Client: The target is quercetin 2,3-dioxygenase, or possibly one domain of it, and the site is a patch of strands and adjoining loops.

Target sequence: MIYLRKANERGHANHGWLDSWHTFSFANYYDPNFMGFSTLRVINDDVIDAGQGFGTHPHKDMEILAYVLEGAVEHQDSMGNKEQVPAGEFQIMSAGTGVRHSEYNPSKTDRLRLYQIWIIPEETGITPRYEQRRFDAAQGKQLVLSPDARDGSLKVYQDMELYRWALLKDEQSVHQIAAERRVWI

Starting minibinder, 68 residues: MRIYQENGEFVLEIDPDEPPDPEKIISFVAGDLLDLANWYKEFGDDPEERKELRKELRALIRFAEKVL

Here is the predicted structure of the unmutated complex.
């Protein structure tokens, strides 16, 4: 079965410096029909004004992925990482036993746009970790996230895969769905 | 201008040609307070997390008093 949810049917929150669209119930947005999809719990489409961001906040037992579409995000965490993630790069943080981090738009002039994606891990209490990687722009389907980090993908502690697909106008592509698997697009 | 954190403090960086924008600063502070509320909601039973939460809150208060 295919169920289509249009982009403008997502939950919308605008806090001035943060303009966010929530695919699933998040914060003050609640839709009982969109609590998650298998282990996928969050897809937030965020725009963060120049010089703004999220101050230090914690996560525990969550796989947290960010994909930057415009600008860059400056990440700093309790593990000692301080990194900038520019457009075209993915970062994943496995919060495990606990991590605190901040996420700032380091630009004084340009907006930051990113997707934030949360996945429930297959086990709790793992050692916190951080990984960041650029995936070269390429046409077609590119594996970005996998449980075994195959083909240069980032590691995730859950039985799931994430692909980035670059399609030309009117291009068609096929993904074969293995038995008992589900796909979110 | 931009806001960031360094050594447990919030920092406001402005250029000489750009006056600070109090509305943007207040909006940032409001957002961070919401994050602190979620911190307490999710982790308030953990004394270590409450200690870290208090440090963040105190830093935010010092920041707001200094720049507003």
């Amino acid at each position: 079965m295919i169920y289509l949810r249009k982009a403008n049917e997502r939950g919308h929150a605008n806090h001035g410096w943060l303009d966010s669209w929530h695919t699933f119930s998040f914060a003050n947005y609640y839709d009982p029909n969109f609590m998650g999809f298998s282990t996928l719990r969050v897809i937030n489409d965020d725009v963060i004004d120049a010089g703004q961001g999220f101050g230090t906040h914690p996560h525990k037992d969550m796989e947290i992925l960010a994909y930057v579409l415009e600008g860059a995000v400056e990440h700093q965490d309790s593990m000692g990482n301080k990194e900038q993630v520019p457009a075209g790069e993915f970062q994943i943080m496995s919060a495990g036993t606990g991590v605190r981090h901040s996420e700032y738009n380091p630009s004084k002039t340009d907006r930051l746009r990113l997707y934030q994606i949360w996945i429930i891990p297959e086990e709790t209490g793992i050692t916190p970790r951080y990984e960041q990687r650029r995936f070269d722009a390429a046409q077609g389907k590119q594996l970005v996230l996998s449980p075994d980090a195959r083909d240069g993908s980032l590691k995730v502690y859950q039985d799931m895969e994430l692909y980035r697909w670059a399609l030309l106008k009117d291009e068609q592509s096929v993904h074969q769905i293995a038995a008992e698997r589900r796909v979110w697009i | 201008m931009r806001i960031y954190q360094e050594n447990g403090e919030f920092v406001l960086e402005i250029d000489p040609d750009e006056p600070p924008d109090p509305e943007k600063i207040i909006s940032f502070v409001a957002g961070d307070l919401l994050d602190l509320a979620n911190w307490y909601k999710e982790f308030g039973d953990d004394p270590e997390e409450r200690k870290e939460l208090r440090k963040e809150l105190r830093a935010l208060i010092r920041f707001a008093e200094k720049v507003l």

Consultant: All structures and binding outcomes here are computed, not measured. Each step makes replacements in the best binder so far, the template.

Client: In the binder's first helix, Asp32 grazes the target's Gly55 and Thr56, while Phe43 rests on its Pro58, His59 and Lys60. Is the target expected to be bound less tightly after D32P+F43Y?

Consultant: Yes, far less tightly, by prediction. Pro32 makes no lasting contact, and Tyr43 leaves target His59 but hydrogen-bonds to the Lys60 backbone. Contacts also shift around target Trp17, Gln52 and Tyr104. Proline may distort the helix, though neither replacement is isolated.

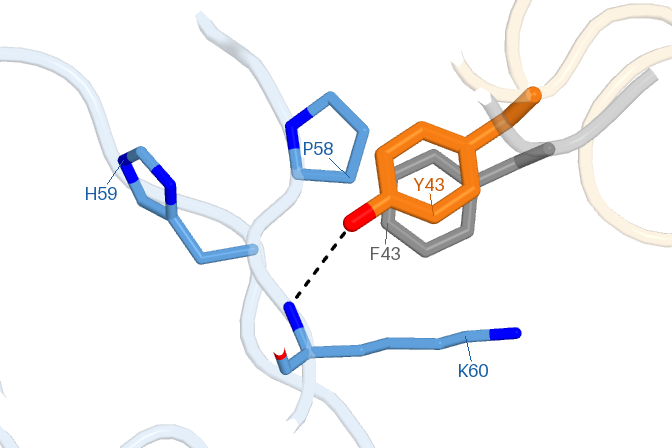
F43Y beside target Pro58, His59 and Lys60, with the old side chain gray, the new one orange and target residues blue. Here and below, any dashes link polar atoms that lie close in one sampled model; some don't hold up in repeat predictions, and the text doesn't count them.

Client: On the binder's strands, Gln5 hydrogen-bonds to target Thr56 and Tyr104 and lies against that tyrosine, which Phe10 just brushes. Tell me whether Q5K+F10V leaves predicted binding better or worse.

Consultant: Far worse, and the binder cannot be placed reliably. Losing glutamine's hydrogen bonds is a plausible cause, but Val10 could contribute.

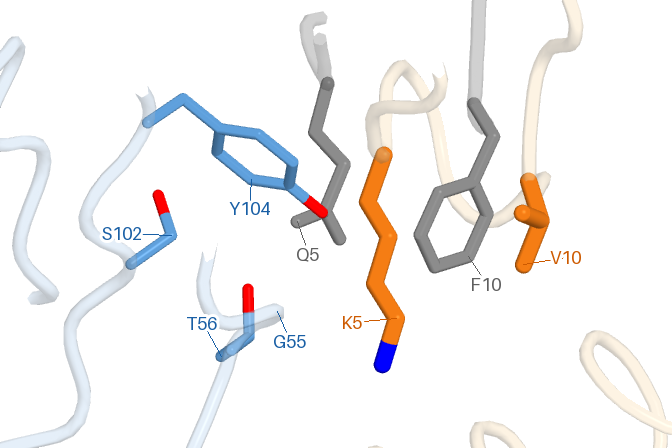
Q5K+F10V near target Gly55, Thr56, Ser102 and Tyr104.

Client: Q5N changes only that glutamine, the partner of target Thr56 and Tyr104. Is this variant predicted to bind more strongly?

Consultant: No, the prediction is much weaker binding, with no dependable pose. Asparagine keeps the amide but is a carbon shorter, so reach probably matters.

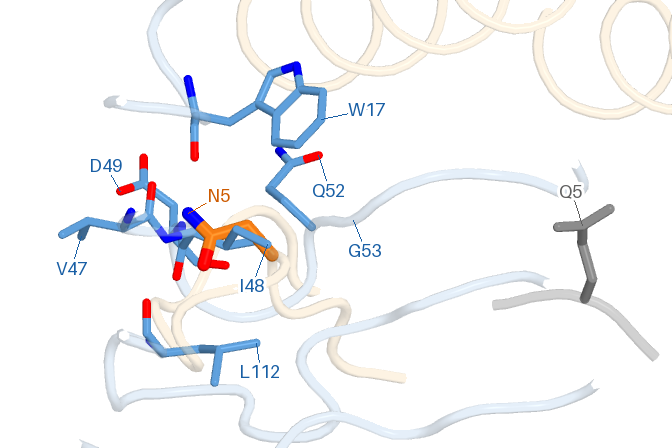
Q5N laid onto the template's pose, with target residues including Trp17, Gln52 and Gly53.

Client: If the template acquires Q5D at that same contact with target Thr56 and Tyr104, which direction would predicted binding move?

Consultant: Sharply downward, most likely, and the new contacts are uncertain. Aspartate is short, and its side chain cannot donate a hydrogen bond. The site seems to need glutamine's length and neutral amide together.

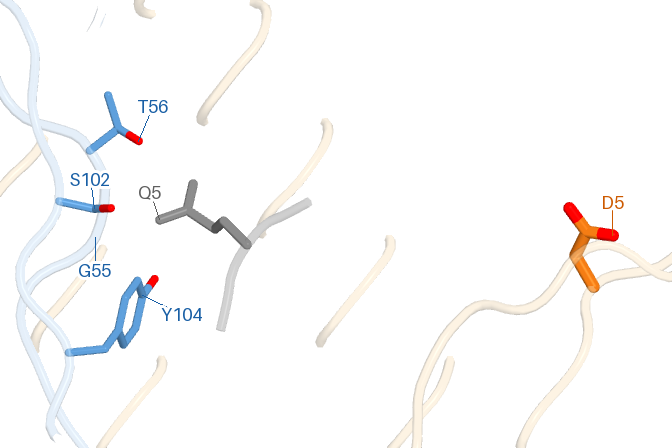
Q5D near target Gly55, Thr56, Ser102 and Tyr104.

Client: In the first helix, the backbone of Lys24 hydrogen-bonds to target Gln52, and Phe43 covers target Pro58 through Lys60. What's the binding verdict on K24L+F43L?

Consultant: Unfavorable: much weaker predicted binding, without a trustworthy placement. Losing the aromatic ring may hurt, but this step cannot separate the replacements.

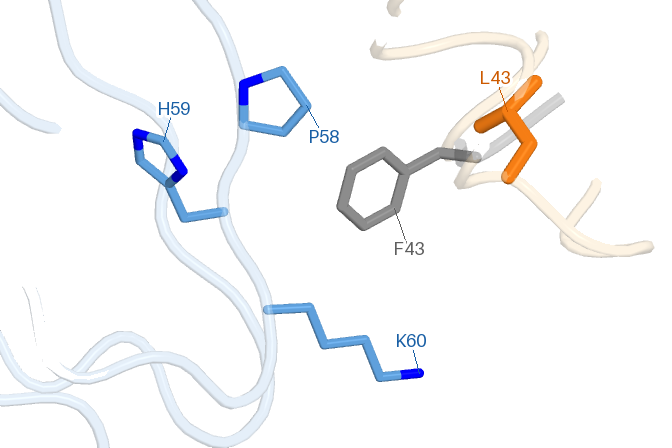
F43L beside target Pro58, His59 and Lys60.

Client: Phe28, also in that helix, leans on target Tyr104. Will the target be bound less tightly after F28Y, as modelled?

Consultant: Yes, far less tightly, and no convincing complex is predicted. The added hydroxyl may be crowded or buried without a partner, though no contacts are available to confirm that.

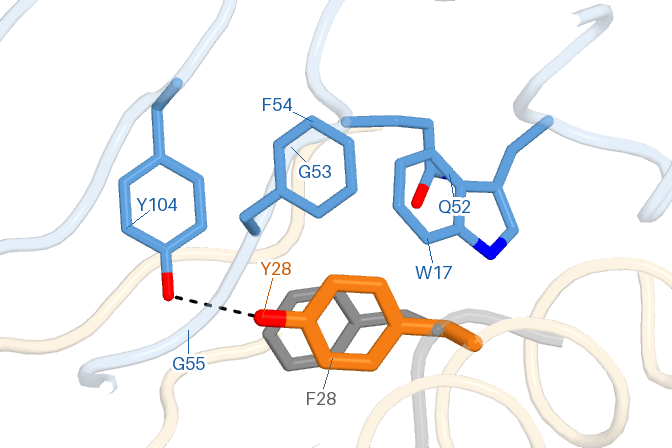
F28Y among target Trp17, Gln52, Phe54 and Tyr104.

Client: Ile3, in the first strand, forms a backbone-to-backbone hydrogen bond with target Gly51. Tell me whether I3F leaves predicted binding better or worse than the template's.

Consultant: Better, so I3F enters the template. Phe3 keeps the backbone bond and also nestles against target Gln52 and Tyr104. Its broad ring probably covers surface that isoleucine reaches poorly.

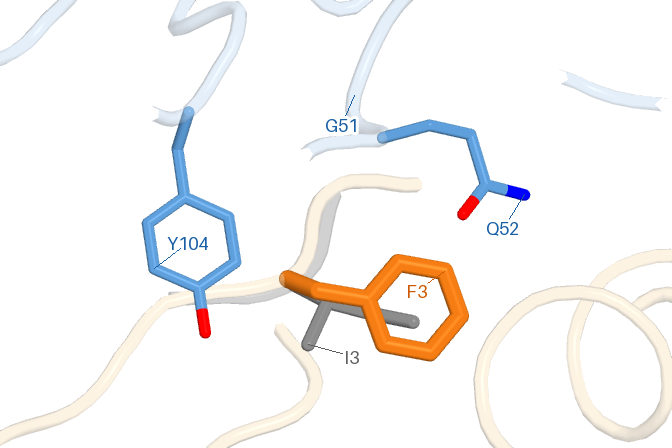
I3F beside target Gly51, Gln52 and Tyr104.

Client: The binder's loop residue Pro19 has no persistent target contact, and Asp32 now hydrogen-bonds to the backbone of target Gly55. Is the P19E+D32Q variant predicted to bind more strongly?

Consultant: Yes, it appears to, and both replacements carry forward. Glu19 stays unengaged, while Gln32 bonds to the backbones of target Gly53 and Gly55, and binder Phe28 gains contact with target Gln52. A longer amide that donates hydrogen bonds should suit exposed backbone, although Glu19 may share the credit.

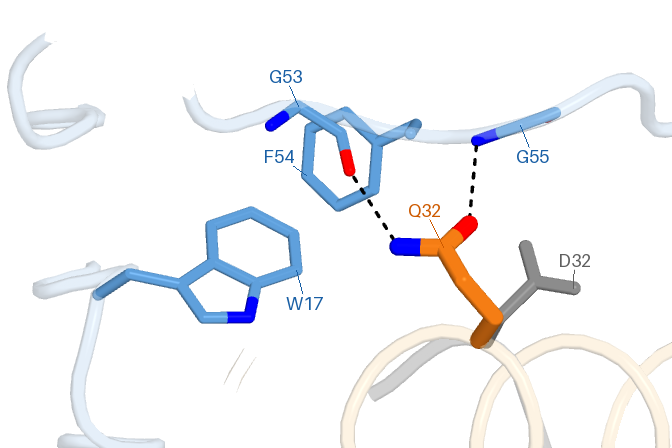
D32Q with target Trp17, Gly53, Phe54 and Gly55.

Client: Phe43 still sits over target Pro58, His59 and Lys60. If this template acquires F43L alone, which way would predicted binding move?

Consultant: Downward, most likely. Leu43 finds no steady hold, and target Arg100 loses both its contact with binder Trp39 and its salt bridge to binder Glu49. The ring may brace this whole end of the interface.

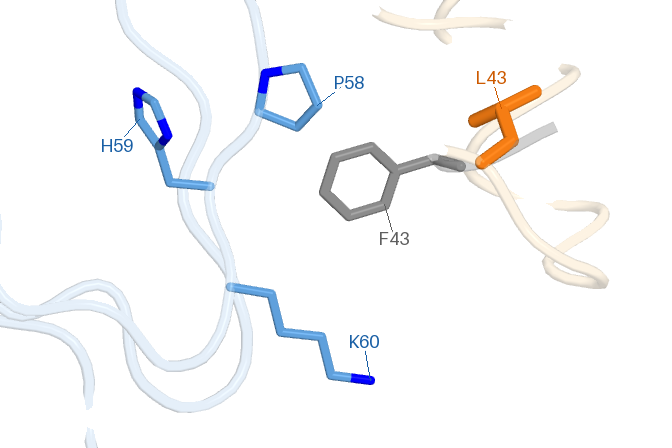
F43L near target Pro58, His59 and Lys60.

Client: Lys24 meets target Gln52 through a backbone hydrogen bond. What's the binding verdict on K24P?

Consultant: Unfavorable: weaker predicted binding. Pro24 retains that bond, so the contacts don't explain the drop. Proline's rigidity may disturb the helix.

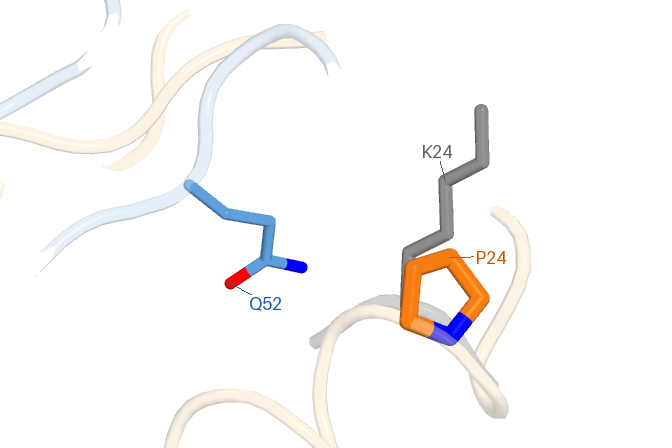
K24P beside target Gln52.

Client: Trp39, in the first helix, lies against target His57, Pro58 and Arg100. Should I expect the target to be bound less tightly after W39Y?

Consultant: No, about equally tightly by prediction, and the template keeps Trp39. Tyr39 holds target His57 and Pro58 but not Arg100, while binder Phe43 slips off target Lys60. A smaller aromatic apparently covers enough.

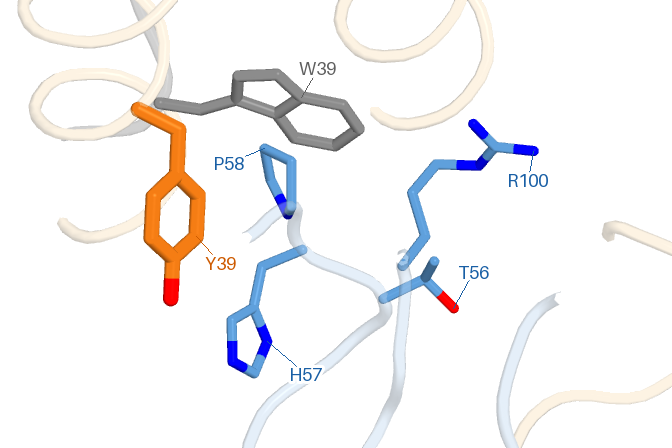
W39Y with target Thr56, His57, Pro58 and Arg100.

Client: Arg2, in the first strand, touches target Gly51, Pro106 and Lys108 and forms a salt bridge with its Glu74. Phe28 contacts target Gln52 and Tyr104. Tell me whether R2N+F28V leaves predicted binding better or worse.

Consultant: Far worse, with no reliable docking arrangement. The pair removes a positive charge and an aromatic surface, and either loss could be responsible.

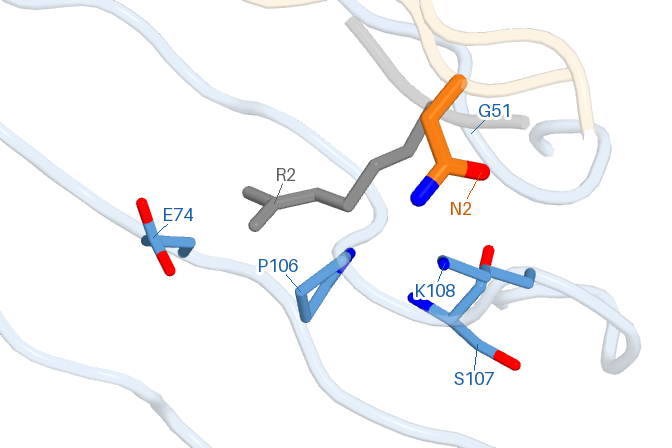
R2N near target Gly51, Glu74, Pro106 and Lys108.

Client: F43M replaces the ring lying on target Pro58, His59 and Lys60. Is this variant predicted to bind more strongly?

Consultant: No, it is predicted to bind more weakly. Met43 reaches target Pro58 and His59 but misses Lys60. Taken with leucine, this suggests that hydrophobicity alone cannot substitute for a flat ring.

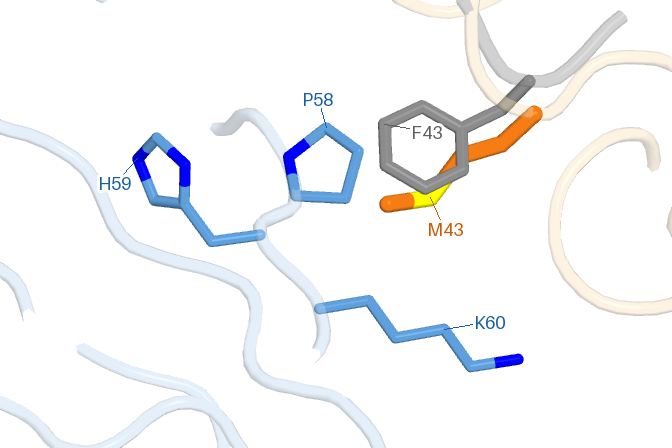
F43M beside target Pro58, His59 and Lys60.

Client: Asp35, in the first helix, only skims target Phe54 and Gly55. Supposing the template acquires D35L, where would predicted binding go?

Consultant: Upward, most likely, and D35L joins the template. Leu35 settles against target Phe54, Gly55 and His57, although binder Glu56 no longer presses on target Thr56. A nonpolar side chain probably suits this partly aromatic patch better than a carboxylate, which is costly to strip of water.

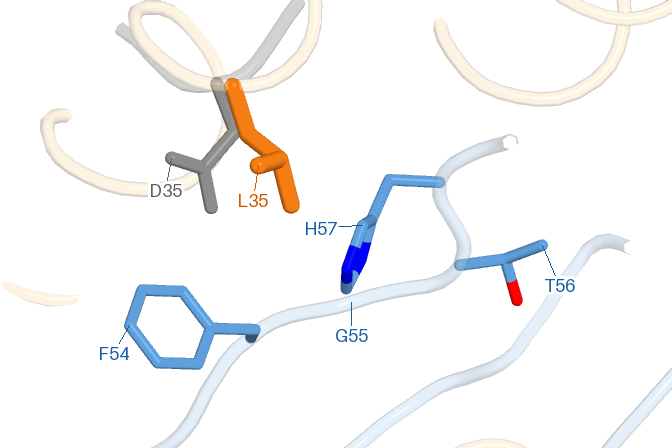
D35L with target Phe54, Gly55, Thr56 and His57.

Client: Phe3 has its backbone bond to target Gly51 and its ring against target Gln52 and Tyr104. What's the binding verdict on the reversal, F3I?

Consultant: Unfavorable: weaker predicted binding. Ile3 keeps only the backbone bond, though binder Glu56 regains its packing against target Thr56. The ring's contacts seem to matter in this template too.

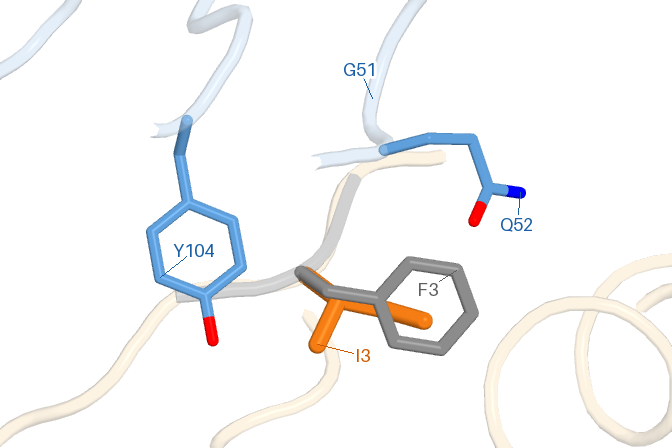
F3I beside target Gly51, Gln52 and Tyr104.

Client: F3M changes the same phenylalanine next to target Gly51, Gln52 and Tyr104. Will the modelled target be bound less tightly?

Consultant: Yes, far less tightly in the prediction. Met3 keeps the backbone bond but loses the ring's contacts. Binder Lys24 also lets go of target Ala50 and Gln52, while binder Tyr4 meets target Tyr104. Flexible methionine may fail to hold the neighboring contacts in place.

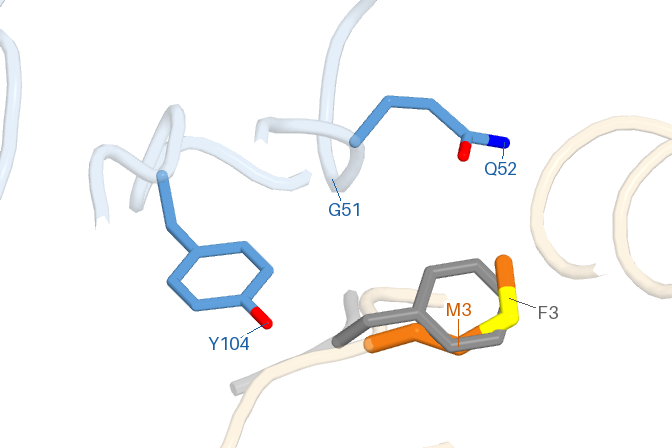
F3M beside target Gly51, Gln52 and Tyr104.

Client: Which design comes out best overall?

Consultant: The one carrying I3F+P19E+D32Q+D35L. It is predicted to bind far better than the start, with a confidently modelled interface.

Final sequence: MRFYQENGEFVLEIDPDEEPDPEKIISFVAGQLLLLANWYKEFGDDPEERKELRKELRALIRFAEKVL

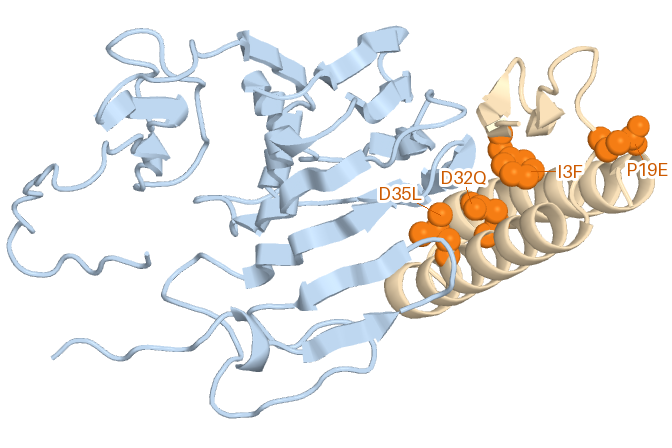
The final complex, with the target pale blue, the binder pale orange and side chains that differ from the start as orange spheres.

Client: So what does this target want from a binder?

Consultant: The predictions favor phenylalanines at binder positions 3 and 28 against target Gln52 and Tyr104, with Gln5 hydrogen-bonding to target Thr56 and Tyr104. Along the first helix, they favor nonpolar Leu35 over target Phe54 and His57, tryptophan or tyrosine at 39, and Phe43 across target Pro58 through Lys60. Gln32 appears to suit the target's glycine backbones, though its gain comes paired with Glu19.

Around that core, binder Arg2 pairs with target Glu74, binder Glu13 and Asp15 with target Lys108, and binder Glu49 with target Arg100, but no step isolates these salt bridges.

The predictions argue against shortening Gln5, giving up the ring at 3 or 43, adding a hydroxyl at 28, or putting proline at 24. Proline at 32 is also suspect, but only on evidence from a paired replacement.